User: An arginine sits one helical turn from a lysine in the binding site of this target, a DUF3634 domain-containing protein from Vibrionaceae. How does my antibody Fv meet it?

Target: MEYFLAGSFIALFAYLFIDRPILLIKFKDGRLLKKKGKIPHGFLHDCEEINKRTPVNGTIKVYRNRFTPAKLVLSKGIDHKVQQRIRNVFPYKSFK

Starting Fv: VH: EVQLVQSGAEVKKPGASVKVSCKASGYTSTGSIAHWVRQAPGQGLEWMGRINLYDGETNYAQKFQGRVTMTRDTSISTAYMELSRLRSDDTAVYYCARLLPDYWGQGTLVTVSS VL: QSVLTQPPSVSEAPRQRVTISCSGSSSNFGDYDFHWYQQLPGKAPKLLIYYDSDRPAGVSDRFSGSKSGTSASLAISGLQSEDEADYYCAAQSLSNTYWVFGGGTKLTVL

Expert: Every structure and binding effect here is computed, and none is measured. With each chain numbered sequentially, that pair is target Arg85 and Lys81, and light-chain Asp33 forms salt bridges with both. The heavy chain covers the region around target Gly42, Asp46 and Pro91. Each mutant is compared with the parent, the best design so far.

User: Does heavy-chain Ile33 to Leu, with light-chain Leu94 to Ala, hurt or help?

Expert: It hurts predicted binding badly. In the parent, Ile33 in CDR-H1 rests against target Val89, and Leu94 in CDR-L3 against target Lys81 and Gln84. The mutant cannot be placed reliably. Altered branching or lost bulk may loosen the fit, but the two cannot be separated.

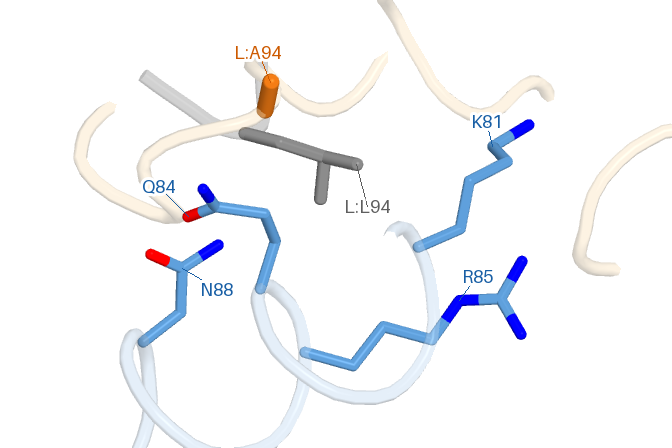
Light-chain Leu94 to Ala, with the old side chain gray, the new one orange, and target Lys81, Gln84, Arg85 and Asn88 blue. These views use one predicted model apiece and draw its polar contacts as dashes; the description keeps to bonds found in a majority of the models.

User: Imagine only light-chain Gly30 to Glu. How does affinity compare?

Expert: Predicted affinity is higher, and this becomes the parent. Neither residue at this CDR-L1 position holds a consistent contact with the target, so contacts do not explain the gain.

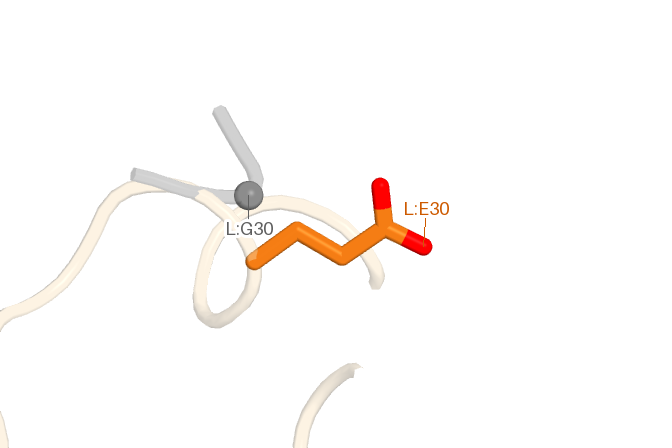
Light-chain Gly30 to Glu, with no target residue near enough to draw.

User: Keep or cut light-chain Ser53 to Asp?

Expert: Cut, as modelled binding worsens sharply. Ser53 in CDR-L2 only grazes target Arg53. An aspartate might seem a natural partner for arginine, yet no dependable binding arrangement emerges, and that faint contact does not explain why.

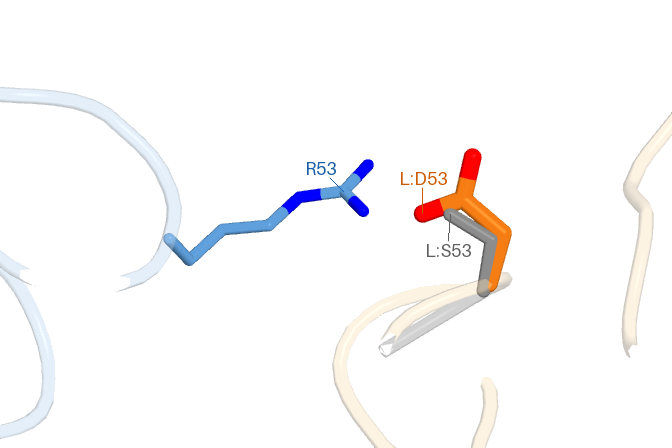
Light-chain Ser53 to Asp beside target Arg53.

User: What does heavy-chain Tyr54 to Asp do?

Expert: It impairs predicted binding, so tyrosine stays. This CDR-H2 residue lies against target Pro40, Gly42 and Pro91 and hydrogen-bonds to the Gly42 backbone. Aspartate keeps those neighbours but bonds to the target Phe43 backbone instead. A small charged group probably suits the prolines less well than a broad aromatic ring.

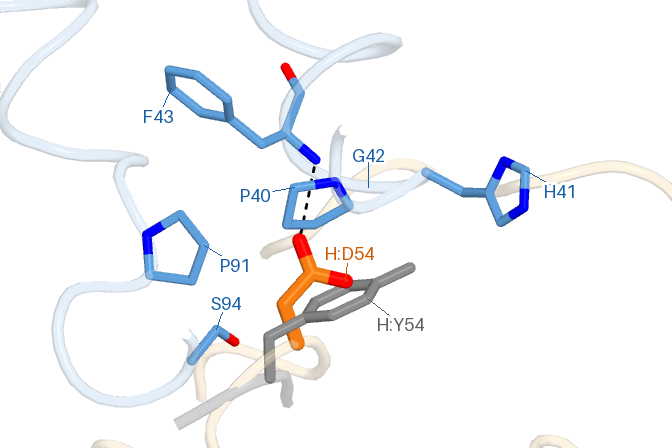
Heavy-chain Tyr54 to Asp among target Pro40, Gly42, Phe43 and Pro91.

User: Do heavy-chain Gly31 to Met and Ser32 to Leu, plus light-chain Leu94 to Val, hurt or help?

Expert: They are predicted to hurt greatly and are dropped. The parent's Ser32 hydrogen-bonds to target Asp46, Gly31 skims the same helix, and Leu94 meets target Lys81 and Gln84. The mutant has no trustworthy placement. Crowding in CDR-H1 is plausible, though no replacement is isolated.

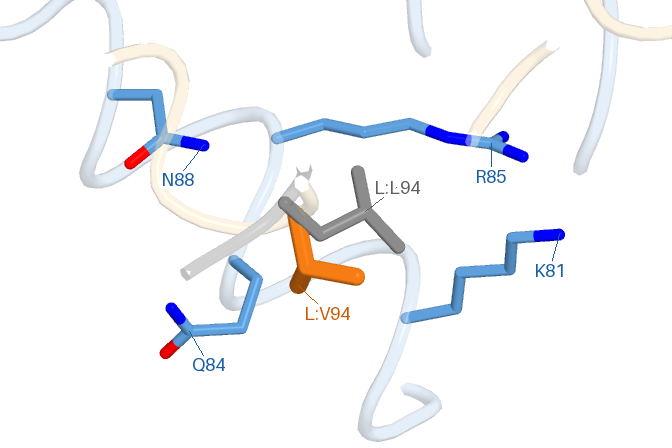
Light-chain Leu94 to Val near target Lys81, Gln84, Arg85 and Asn88.

User: Suppose the only difference is heavy-chain Glu57 to Ile. Where does affinity go?

Expert: Computed affinity rises, and Ile57 is carried forward. The CDR-H2 glutamate has no lasting target contact, whereas isoleucine leans on target Lys93. Lysine has a long hydrocarbon stem beneath its charge, which may be what suits a nonpolar neighbour.

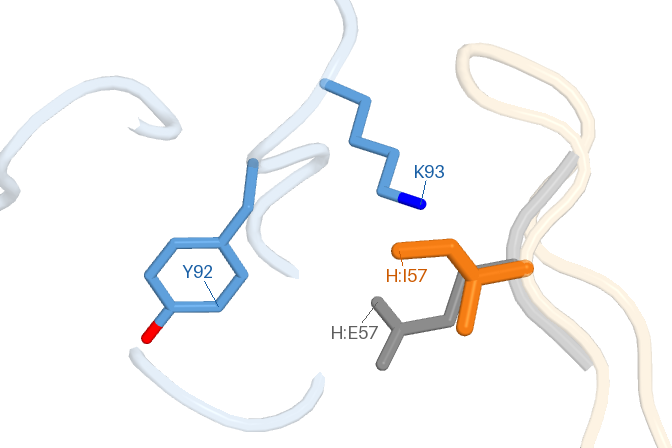
Heavy-chain Glu57 to Ile beside target Tyr92 and Lys93.

User: What is your call on heavy-chain Arg50 to Ile?

Expert: Cut, since predicted binding is far worse. Arg50 in CDR-H2 hydrogen-bonds to the backbone of target Asn88. Isoleucine's side chain is shorter and cannot donate that bond, which may be why the mutant lacks a convincing fit.

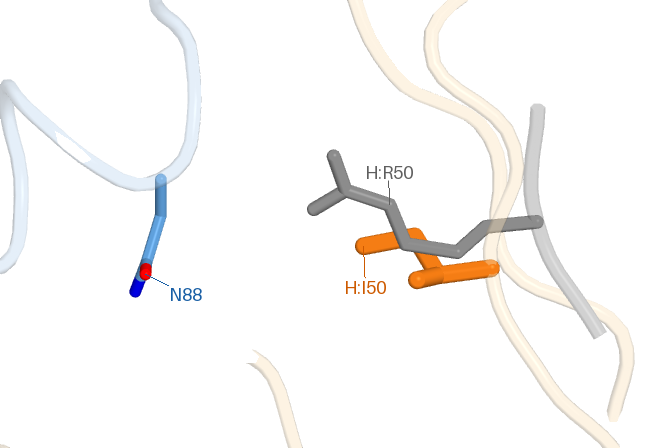
Heavy-chain Arg50 to Ile with target Asn88.

User: Explain what heavy-chain Ser32 to Arg does.

Expert: It severely impairs modelled binding, so serine stays. Ser32 hydrogen-bonds to target Asp46 and the backbones of Gly42 and Phe43. With arginine, the complex becomes uncertain. Despite its complementary charge, it is probably too large for this snug polar spot, as leucine may be too.

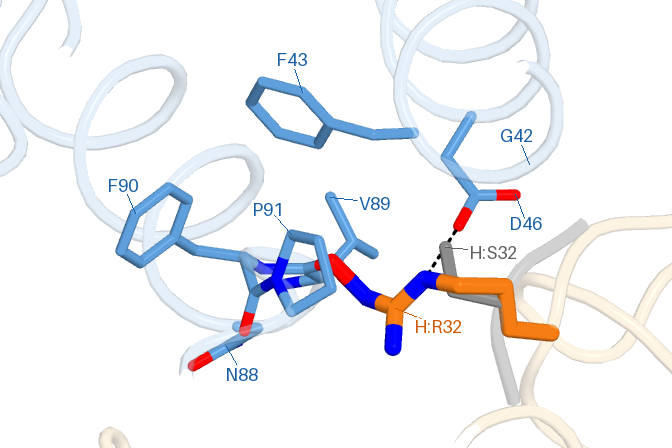
Heavy-chain Ser32 to Arg amid target Gly42, Phe43, Asp46 and Val89.

User: Do light-chain Asp54 to Ser and Leu94 to Met hurt or help?

Expert: They help predicted binding, and both enter the parent. Met94 reaches across target Lys81, Gln84 and Arg85, where this parent's leucine rests only on Lys81. Its backbone bond to target Asn88 remains, while that to Gln84 goes. Light-chain position 54 brushes target Arg53 either way. Flexible methionine may fit better, but the credit belongs to the pair.

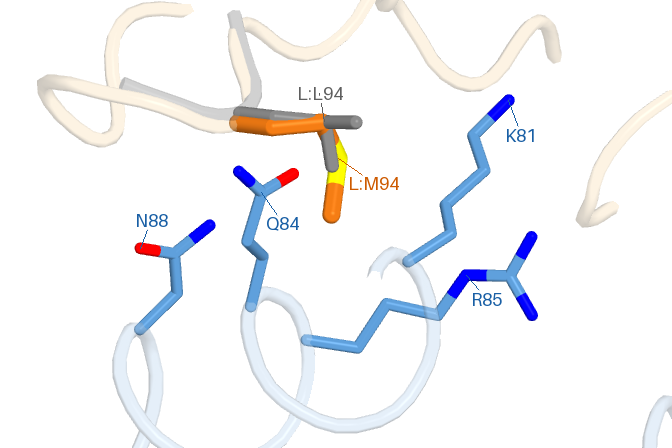
Light-chain Leu94 to Met with target Lys81, Gln84, Arg85 and Asn88.

User: Picture heavy-chain Arg50 to Gln with light-chain Asp33 to Ala and Met94 to Asn. How does affinity compare?

Expert: Expected affinity is far lower, and the parent stands. Alanine cannot form Asp33's salt bridges, while the other replacements put at risk the Arg50 bond to target Asn88 and methionine's packing. With no reliable structure, their shares of the loss are unknown.

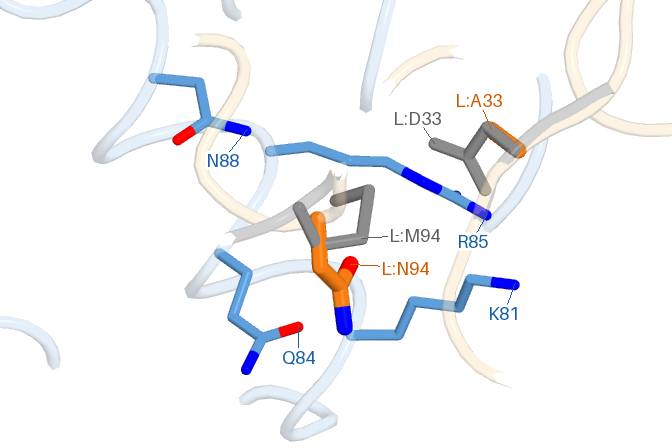
Light-chain Met94 to Asn and Asp33 to Ala near target Lys81, Gln84, Arg85 and Asn88.

User: Is light-chain Asp31 to Pro one to keep or cut?

Expert: Cut, because computed binding falls steeply. Asp31 just reaches target Lys81, and proline has no stable contact. Distant contacts shift too: heavy-chain Ser32 loses its bonds to target Gly42 and Phe43, although heavy-chain Asp102 gains a salt bridge to target Arg53. Proline may reshape CDR-L1 and shift the whole Fv.

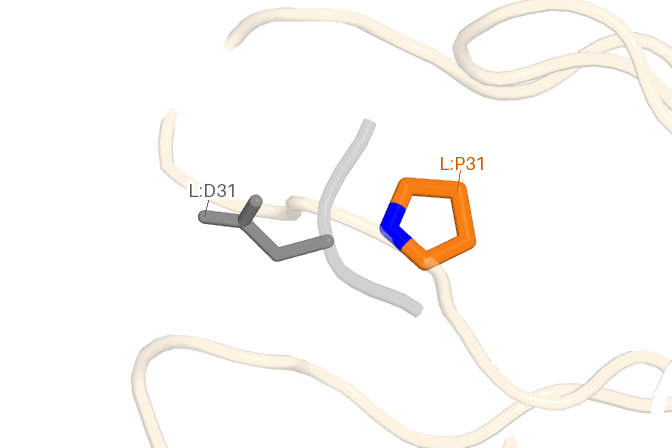
Light-chain Asp31 to Pro, with no target residue close enough to show.

User: What do heavy-chain Gly31 to Ser and light-chain Met94 to Leu do?

Expert: They strongly impair predicted binding, and the pair is dropped. Ser31 skims target His45 and Asp46 as glycine does, but no longer Gly42, and Leu94 lacks methionine's contact with target Arg85. Heavy-chain Tyr27 gains contacts with target His45 and Glu49, while heavy-chain Tyr54 leaves both prolines, suggesting that the heavy chain settles differently.

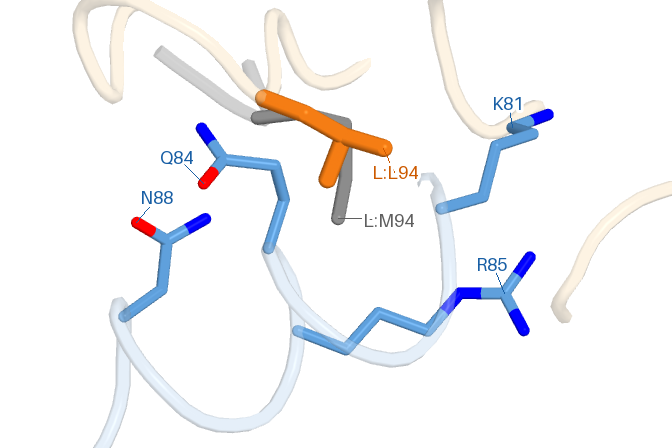
Light-chain Met94 to Leu beside target Lys81, Gln84, Arg85 and Asn88.

User: Do light-chain Tyr51 to Leu, Met94 to Leu and Asn96 to Thr hurt or help?

Expert: They help modelled binding, and all are kept. Leu51 in CDR-L2 stays against target Arg85 but gives up tyrosine's contacts with target Arg53. Leu94 again lets go of Arg85, and neither residue at light-chain 96 engages the target steadily. These contacts leave the gain unexplained. Leu94's presence here does suggest that heavy-chain Ser31 is the previous mutant's problem.

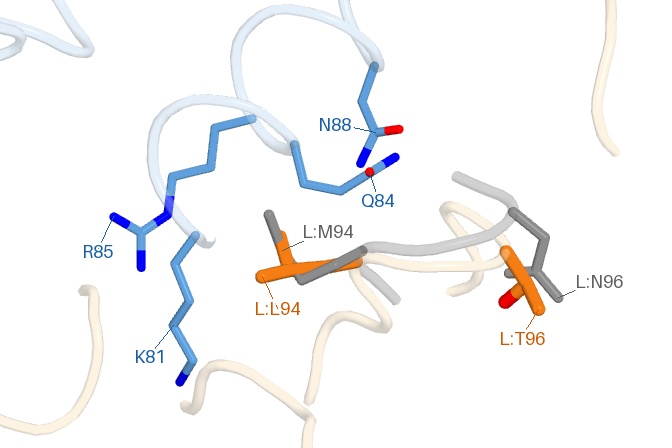
Light-chain Met94 to Leu and Asn96 to Thr with target Lys81, Gln84, Arg85 and Asn88.

User: Imagine heavy-chain Gly31 to Pro, Asn52 to Thr and Pro101 to Ile. What happens to affinity?

Expert: It is predicted to be much lower, so none is kept. In the parent, Gly31 lies by target Asp46, Asn52 bonds to the target Val89 backbone and touches Pro91, and Pro101 in CDR-H3 meets target Glu49. The mutant's placement is unresolved, and any of the altered loops could be responsible.

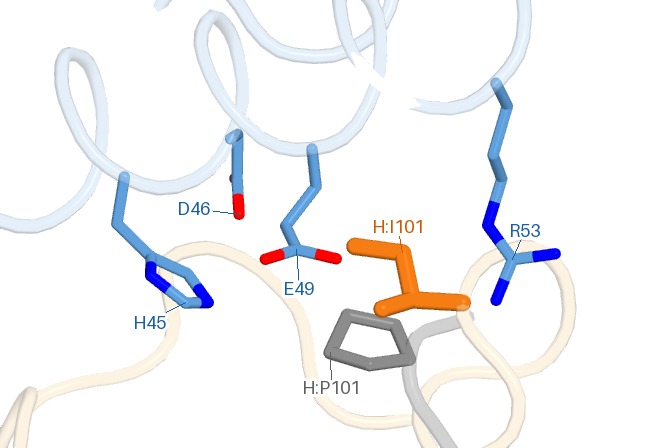
Heavy-chain Pro101 to Ile near target His45, Asp46, Glu49 and Arg53.

User: Give me a call on light-chain Asp33 to Tyr.

Expert: Cut, as expected binding is far weaker. Asp33 in CDR-L1 pairs with target Lys81 and Arg85, and no credible complex appears with tyrosine. Both tyrosine and the earlier alanine lack the negative charge, which is probably what matters here.

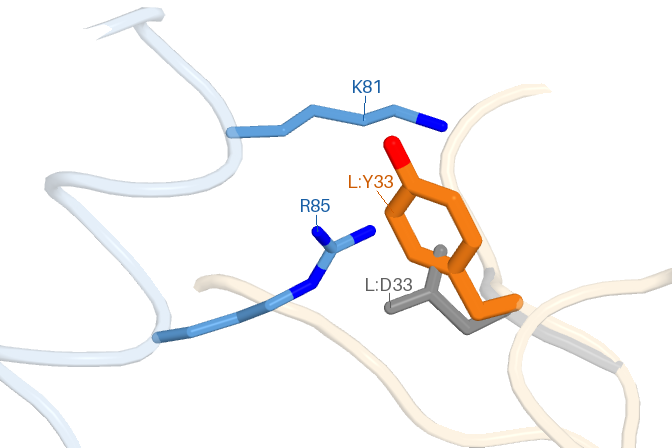
Light-chain Asp33 to Tyr beside target Lys81 and Arg85.

User: How does heavy-chain Gly31 to Arg affect binding?

Expert: It greatly impairs predicted binding, so glycine stays. Gly31 lightly touches target Gly42, His45 and Asp46, and the mutant cannot be positioned with confidence. Every mutant altered here fares much worse, though only arginine is tested alone. The loop may need glycine's small size or backbone freedom.

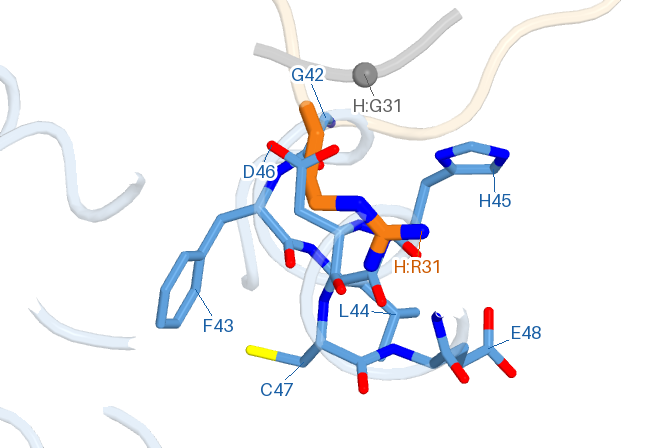
Heavy-chain Gly31 to Arg against target Gly42, His45, Asp46 and Glu49.

User: Which design is best overall, and what does this target want?

Expert: The best carries heavy-chain Ile57 and light-chain Glu30, Leu51, Ser54 and Thr96, with light-chain Leu94 restored. It is predicted to bind far better than the start, with a confidently modelled interface.

Final Fv: VH: EVQLVQSGAEVKKPGASVKVSCKASGYTSTGSIAHWVRQAPGQGLEWMGRINLYDGITNYAQKFQGRVTMTRDTSISTAYMELSRLRSDDTAVYYCARLLPDYWGQGTLVTVSS VL: QSVLTQPPSVSEAPRQRVTISCSGSSSNFEDYDFHWYQQLPGKAPKLLIYLDSSRPAGVSDRFSGSKSGTSASLAISGLQSEDEADYYCAAQSLSTTYWVFGGGTKLTVL

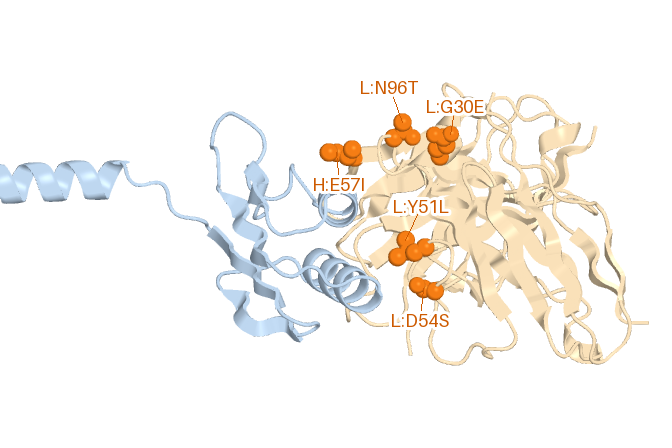
The whole final complex, with the target pale blue, the binder pale orange and side chains that differ from the start as orange spheres.

On the heavy chain, the predictions favor small residues against the target's Asp46 helix: Gly31 and a hydrogen-bonding Ser32. They also favor Arg50 reaching the target Asn88 backbone, aromatic Tyr54 against target Pro40 and Pro91, and nonpolar Ile57 on target Lys93.

On the light chain, they favor acidic Asp33 facing target Lys81 and Arg85, and leucine or methionine at position 94 along that same helix. Glu30 is also preferred, for no evident structural reason.

They argue against bulk at heavy-chain 31 and 32, proline at light-chain 31, and aspartate at heavy-chain 54 or light-chain 53. An opposite charge nearby on the target is not enough reason to add a charged side chain.